Mutating a minibinder against a Streptomyces DUF4288 protein

The target is a DUF4288 domain-containing protein from Streptomyces.

Target sequence: MSEIRRDEWVGMTKSARRYEPFWESVRVAEAQGRPVMHVVKVGKFIMQASTDIELAKLFAEHQIFDQDEVGEFDWVPDEFEVLHLRFKNTRTGEWESTIQSISTVPALPDVPK

Starting binder: SPEDFAVGSREQYLAALREADSMEEIAAILRVLKNYIGMSVEELREALREYTGKDLEEVEEYFRERRR

This is the structural model for those sequences.
Amino acid sequence: MSEIRRDEWVGMTKSARRYEPFWESVRVAEAQGRPVMHVVKVGKFIMQASTDIELAKLFAEHQIFDQDEVGEFDWVPDEFEVLHLRFKNTRTGEWESTIQSISTVPALPDVPK
Amino acid sequence: SPEDFAVGSREQYLAALREADSMEEIAAILRVLKNYIGMSVEELREALREYTGKDLEEVEEYFRERRR
Repeated sequence: MSEIRRDEWVGMTKSARRYEPFWESVRVAEAQGRPVMHVVKVGKFIMQASTDIELAKLFAEHQIFDQDEVGEFDWVPDEFEVLHLRFKNTRTGEWESTIQSISTVPALPDVPK
Repeated sequence: SPEDFAVGSREQYLAALREADSMEEIAAILRVLKNYIGMSVEELREALREYTGKDLEEVEEYFRERRR
């Protein structure tokens, strides 16, 4: 319980685990010019990643099985800024959720030795 | 380079078929094997059966029923 240990390596510490919320760290990395990866997941699997968000989206959209019923796509962020894919079904007119998502992950900063 | 962050080989996607827990996961892996790895339909049928015990028609029917 006590917050001792942190880290220190840079580490992280328990009380410091809040020093940079995940979504804030993406904005910081972008402001610093560090690369940001967009990681495509399908369910529990990390399937691919790209530094180009539009390629990541296209890859995820191509993995929907029954493309004949797929109309528009929509990428909906959750409270952690993870983008969740849904599509409009052309037969029903309804939006359908998928299990595809994109998480955006900043590169770690360079660490001098 | 950006490709240093991309992960995914034929062997990794085939192993993922064995670990998939849902038809949605299976279908996405099959699409990757077809579209990005370049496996033929015949190869996909064999891999699907070997790794999951399913036929491709079962996967197709699952999605047909959920969307119709």

All structures and outcomes here are computed predictions, and none comes from an experiment.

1. What happens when the binder takes A16->G, E25->R, R31->E and E60->Q? The starting design has no reliable placement on the target, so the old residues have no known partners. The set is predicted to impair binding, and the start remains the running best. The variant finds no clear position either, leaving no contacts to explain the result.

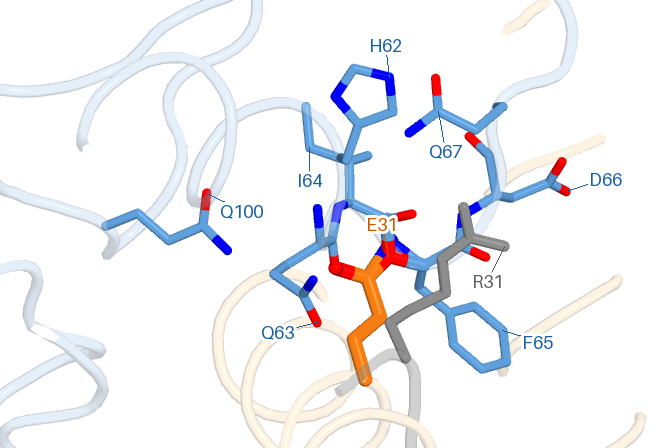
Binder mutation R31->E near target H62, Q63 and F65, with the old side chain gray, the new one orange and target residues blue. The close-ups each come from a single predicted structure, whose polar contacts are dashed; the text follows the consensus of the predictions, so the two can differ.

2. How does the binder fare with A16->F, E24->Y, A27->L and V59->M? Again, the old residues have no dependable contacts. These mutations are predicted to be harmless but bring no gain, and they are dropped. Adding hydrophobic bulk at these sites leaves the binder's position just as uncertain.

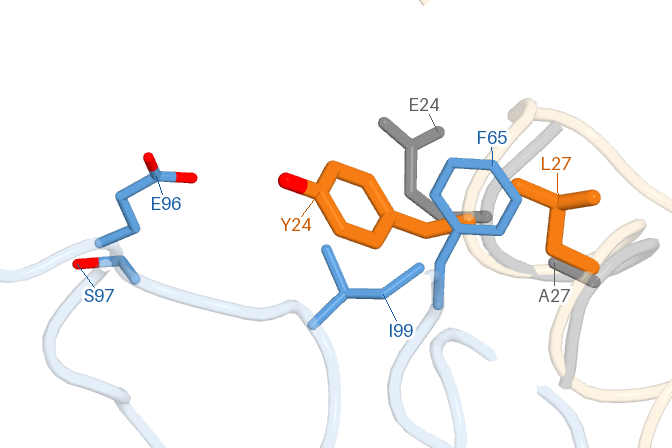
Binder mutations E24->Y and A27->L, with target F65, E96, S97 and I99.

3. What about P2->A in a binder loop, D21->Y in another, and A28->M and I29->F in the second helix? What these residues touch is still unknown. Together the mutations are predicted to be harmful, so the start is kept. No trustworthy pose emerges to show why.

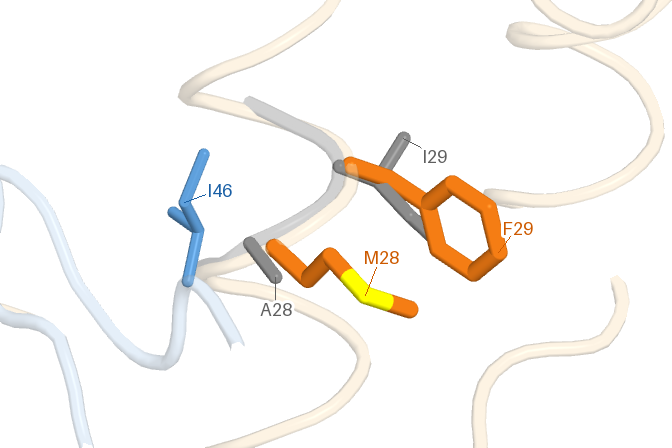
Binder mutations A28->M and I29->F near target I46, with the old binder overlaid on the new pose.

4. What does V32->W do on its own? This valine, in the binder's second helix, has no established partner. The mutation is predicted to improve binding, and the variant becomes the running best. A defined pose appears, with W32 against target V40, M47, Q48, F59 and Q63 and hydrogen-bonded to Q100. The broad ring probably anchors the helix by covering a partly hydrophobic patch while offering a polar NH.

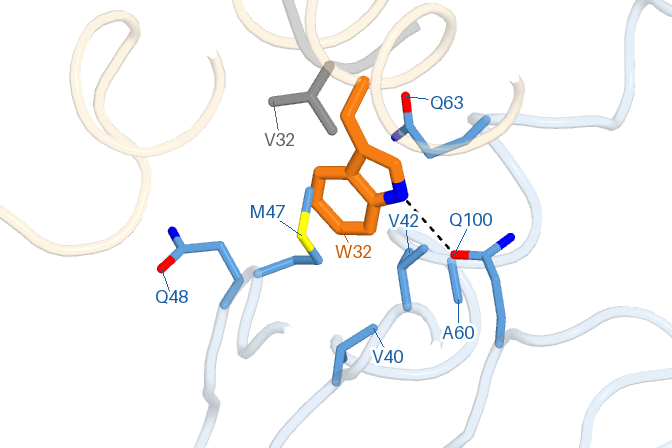
Binder mutation V32->W among target V40, V42, M47, Q48, Q63 and Q100.

5. What follows from V7->L, K34->P, N35->K and R66->L? Binder V7 grazes target M47 and Q48, K34 has no regular partner, N35 hydrogen-bonds to the backbone of Q63, and R66 brushes E96. The step is predicted to impair binding severely and is discarded. The defined pose disappears. Proline may disrupt the second helix, and lysine may not reproduce the asparagine's bond, but neither is tested alone.

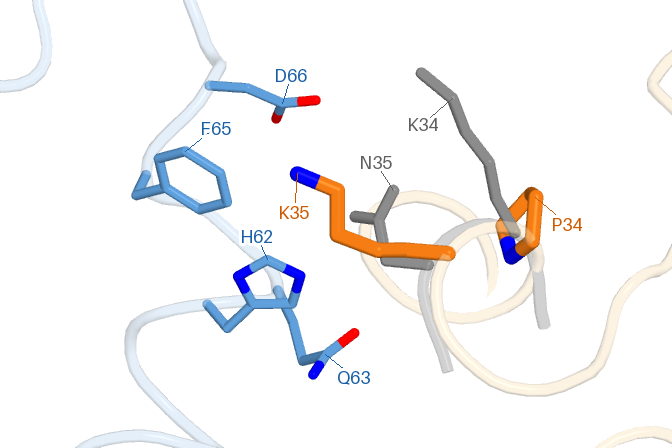
Binder mutations N35->K and K34->P overlaid on the earlier pose, with target H62, Q63, F65 and D66.

6. How do R31->K and N35->Q affect the binder? Both old residues hydrogen-bond to the backbone of target Q63, and R31 also rests against Q63 and Q67. The pair is predicted to be harmful, and the running best stands. The binder's placement becomes uncertain. Although both swaps keep similar chemistry, they change side-chain reach, which may matter for bonds to a fixed backbone.

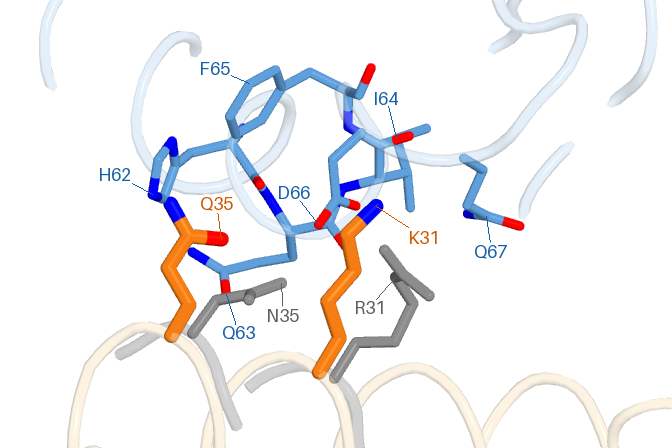
Binder mutations R31->K and N35->Q overlaid on the earlier pose, beside target H62 through Q67.

7. What comes of Q12->L, A16->M, E25->Y and I29->V? Binder Q12 skims target I46, while A16, E25 and I29 all lie against F45. E25 also touches I99 and forms a salt bridge with K44. A large loss of binding is predicted, and the mutations are left behind. No convincing pose survives. Removing the charge that pairs with K44 is a plausible cause, though trimming I29 could also loosen the fit around F45.

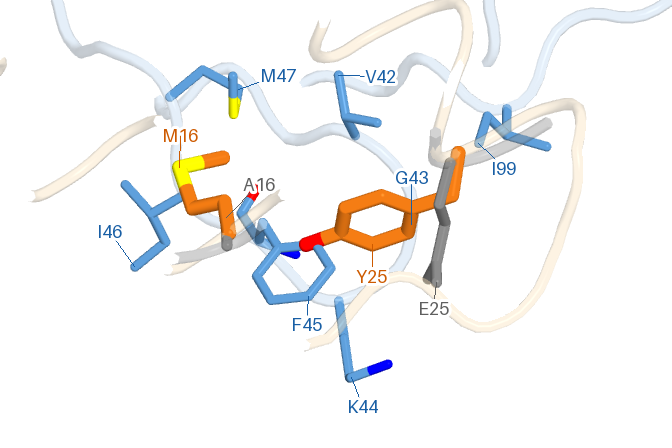
Binder mutations E25->Y and A16->M overlaid on the earlier pose, with target K44, F45, I46 and I99.

8. Where do R10->A, Q12->Y, A16->V and W32->S lead? Binder R10 has no lasting contact, Q12 lightly meets target I46, A16 touches F45, and W32 covers the patch around M47 and F59. The combination is predicted to be harmless, but with no advantage it is not adopted. S32 hydrogen-bonds to target Q63, Y12 bonds to the I46 backbone, and V16 stays on F45. Binder V7, E25 and A27 gain contacts too. These may offset the missing ring, so tryptophan appears to be only one way to hold the pose.

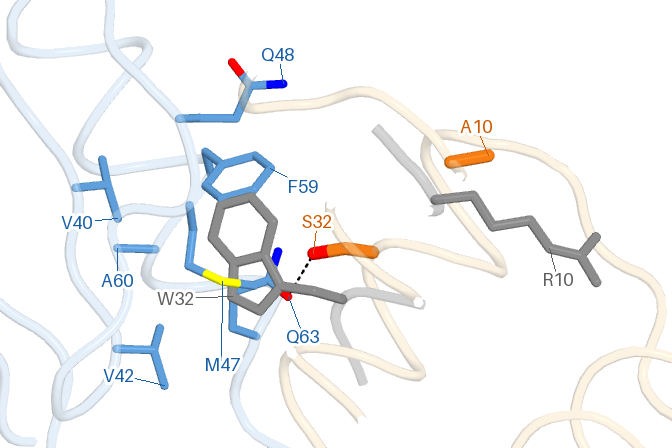
Binder mutations W32->S and R10->A, with target V40, M47, Q48, F59 and Q63.

9. What is the effect of F5->Y, A6->V, A27->G and R31->M? The first three binder residues make no consistent contact, while R31 meets target Q63 and Q67 and bonds to the Q63 backbone. This step is predicted to be helpful and gives the new running best. The pose shifts: Y5 settles against target S50 and L55, and V6 forms a backbone-to-backbone hydrogen bond with A49. M31 lies on Q63 and F65, which G27 just reaches. Binder V59 and E60 also meet F65, and N35 bonds to the H62 backbone. Valine's preference for strands may aid the pairing, and methionine suits an aromatic neighbor, but the credit belongs to the set.

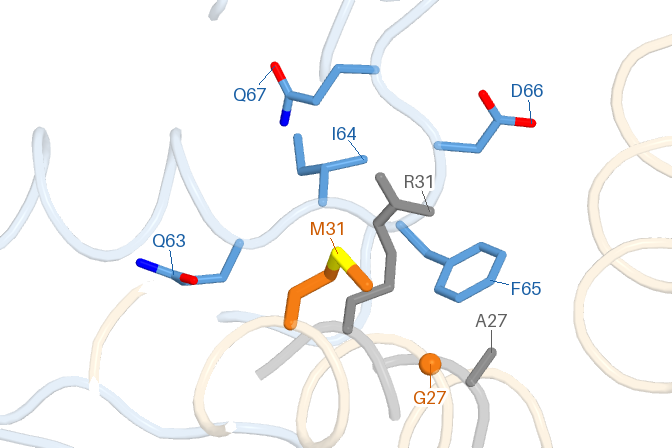
Binder mutations R31->M and A27->G, with target Q63, I64, F65, D66 and Q67.

10. How does the binder respond to A16->M and W32->A? A16 sits against target F45, and W32 spans V40, M47, Q48, F59 and Q63. The pair is predicted to improve binding greatly, and it is carried forward as the running best. M16 stays on F45, while A32 touches only Q63. Binder Y5 and V7 now reach target F59 and Y13 hydrogen-bonds to Q48, although E25 leaves V42 and I99. Removing the ring may let the shifted binder seat more closely, while methionine may cover F45 better. Their shares cannot be separated, and M16 was also part of the harmful set in step 7.

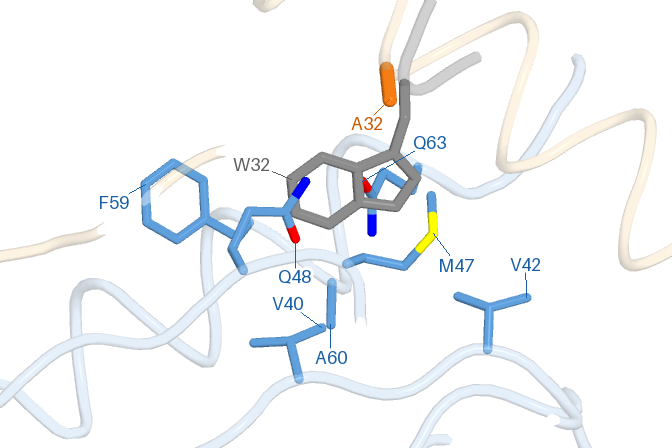
Binder mutation W32->A among target V40, M47, Q48, F59 and Q63.

11. Does L56->F make a difference? This leucine, in the binder's fourth helix, leans on target F65. The swap is predicted to be harmless, with no gain, so leucine stays. F56 meets the same residue, suggesting that either hydrophobic side chain can serve here.

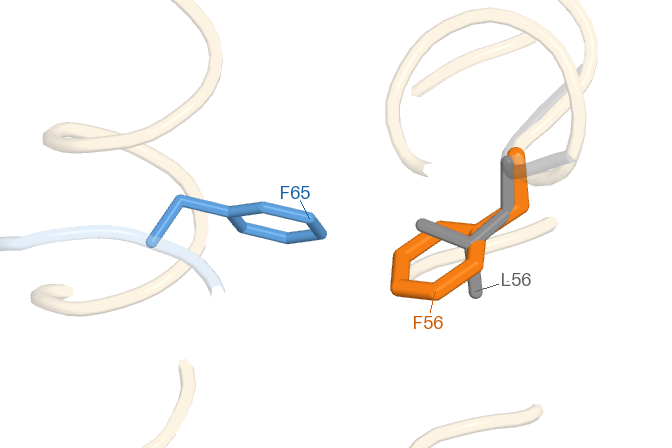
Binder mutation L56->F beside target F65, with the old binder overlaid on the new pose.

12. What do P2->R and Y36->H bring? Binder P2 has no stable partner, whereas Y36 contacts target Q48, F59 and Q63 and hydrogen-bonds to the F59 backbone. Predicted binding is about unchanged, and the running best is retained. R2 finds no partner, while H36 remains against Q48 and F59 and bonds to Q48. A smaller polar ring seems an adequate substitute, even though binder V7, Y13 and A32 lose their links to F59, Q48 and Q63, respectively.

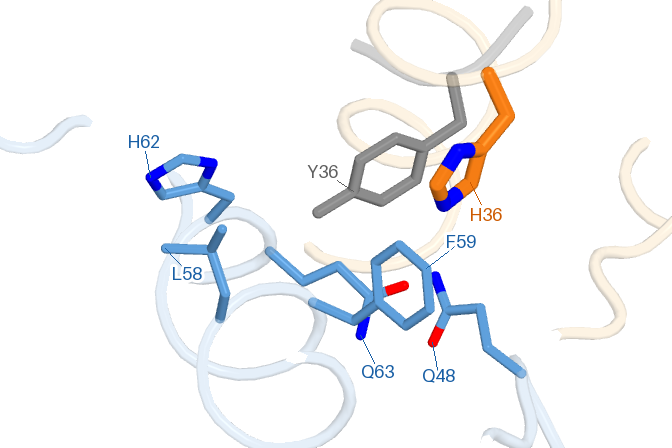
Binder mutation Y36->H, with target Q48, L58, F59, H62 and Q63.

13. What does E25->K do by itself? Binder E25 rests on target G43 and F45 and holds K44 through both a salt bridge and a hydrogen bond to its backbone. The mutation is predicted to be very harmful and is rejected. K25 touches V42 and F45 but makes neither bond to K44. Farther away, binder D4 and Y5 lose contacts at target S50 and T51, while V7 and A32 gain hydrogen bonds. Placing a positive charge near the target's lysine probably unsettles the wider interface.

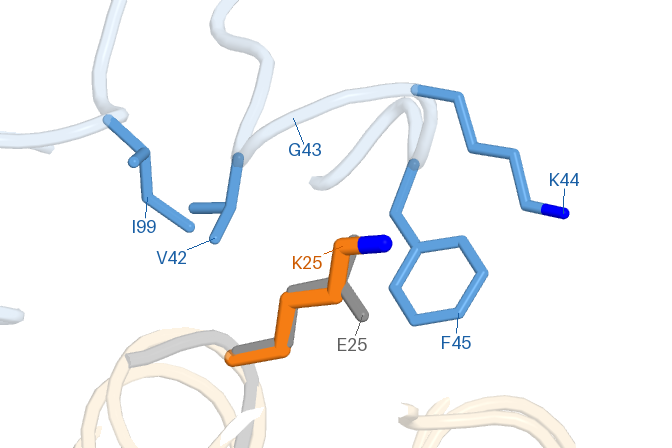
Binder mutation E25->K, with target V42, G43, K44, F45 and I99.

14. How do D4->A, E19->M, E25->L and R67->K play out? Binder D4 bonds through its backbone to target S50 and T51, and E19 and E25 both engage K44 and F45. R67 lies on F87, bonds to the backbones of F65 and D66, and uses its own backbone to reach N89 and R91. The set is predicted to impair binding sharply and is not kept. The binder no longer has a credible pose. Losing E25's charge fits steps 7 and 13, though lysine may also fail to match arginine's spread of hydrogen bonds.

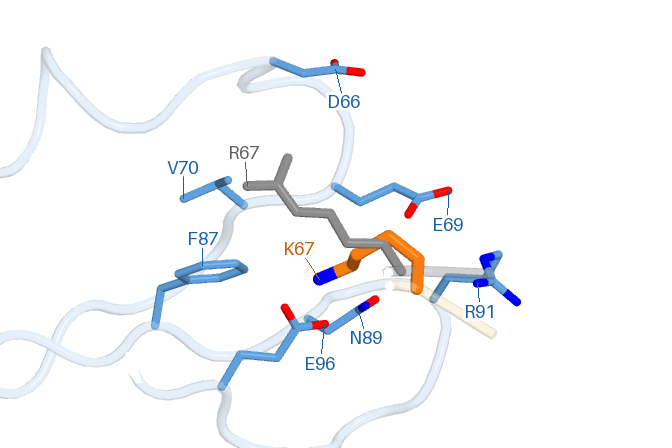
Binder mutation R67->K overlaid on the earlier pose, with target D66, F87, N89 and R91.

15. What happens with A28->L? This alanine, in the binder's second helix, sits against target V42 and Q63. The mutation is predicted to do substantial harm to binding, so alanine stays. L28 touches V42 and Q100 but not Q63. Binder M16 gains target M47 and E25 trades G43 for I99, while R67 and R68 lose backbone bonds to N89 and R91, respectively. Leucine is probably too bulky here and nudges the binder out of position.

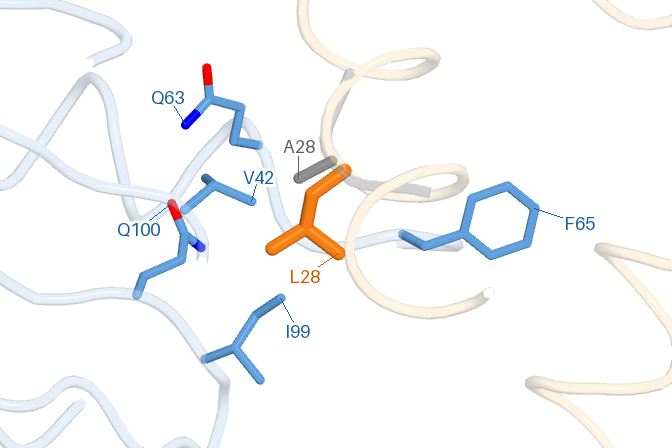
Binder mutation A28->L near target V42, Q63 and Q100, with the old binder overlaid on the new pose.

16. What results from E3->R, M31->G, A32->G and Y36->F? Binder E3 brushes target T51, M31 lies on Q63 and F65, and A32 touches Q63. Y36 meets Q48, F59 and Q63 and bonds to the F59 backbone. The step is predicted to be strongly harmful, leaving the running best in place. The pose moves: R3 has no partner, the glycines only skim the target around H62 and Q63, and F36 keeps just F59. Despite new contacts from binder Y13, M16 and E25, both D4 and Y5 lose their hold on target S50. Adjacent glycines probably remove packing and weaken the helix, though no mutation is isolated.

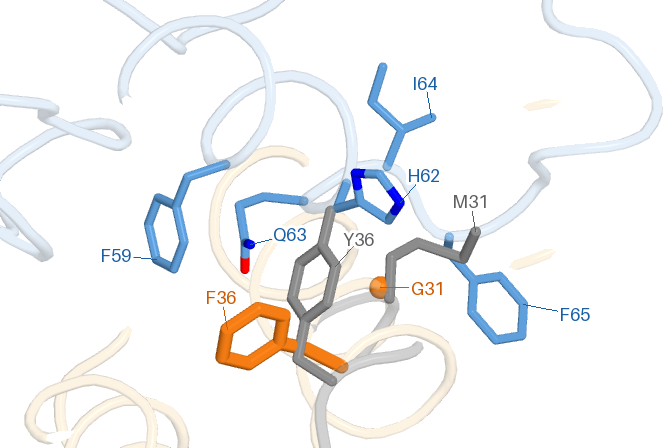
Binder mutations Y36->F and M31->G near target F59, H62, Q63 and F65, with the old binder overlaid on the new pose.

The best design overall comes from step 10 and is predicted to bind far better than the start, with a well-defined interface. It carries F5->Y, A6->V, A16->M, A27->G, R31->M and V32->A, the last by way of tryptophan.

Final binder: SPEDYVVGSREQYLAMLREADSMEEIGAILMALKNYIGMSVEELREALREYTGKDLEEVEEYFRERRR

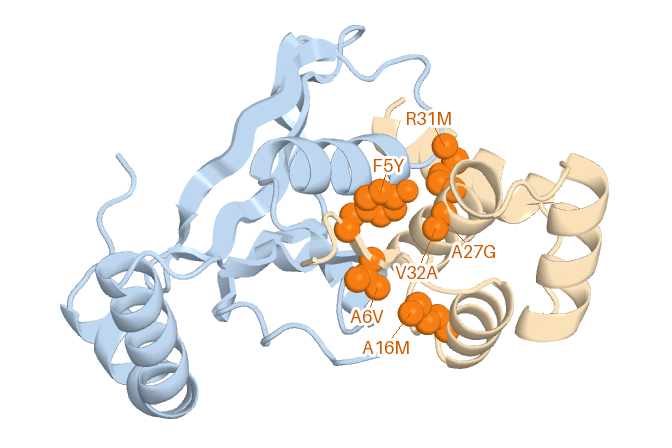
The whole final complex, with the target pale blue, the binder pale orange and side chains that differ from the start shown as orange spheres.

So what does this target want from a binder? The predictions favor an acidic side chain at binder position 25 facing target K44, supported by D21, with M16 and I29 providing hydrophobic cover for neighboring F45. They favor backbone pairing from binder D4 and V6 to target A49 through T51, with Y5 and V7 against F59 and Y13 bonded to Q48.

Along the binder's second helix, the favored design has small alanines at 28 and 32 facing target Q63, N35 bonded to the H62 backbone, and a polar ring at 36, either tyrosine or histidine. Target F65 is surrounded by binder M31, V59, E60, F63 and either leucine or phenylalanine at 56, while R67 reaches toward target F87. Many of these contacts are never tested individually.

The clearest predicted penalties come from a positive charge at binder position 25 and extra bulk at 28. With less certainty, since they appear only in combinations, the predictions also argue against an uncharged residue at 25, proline at 34, paired glycines at 31 and 32, and replacing N35 or R67.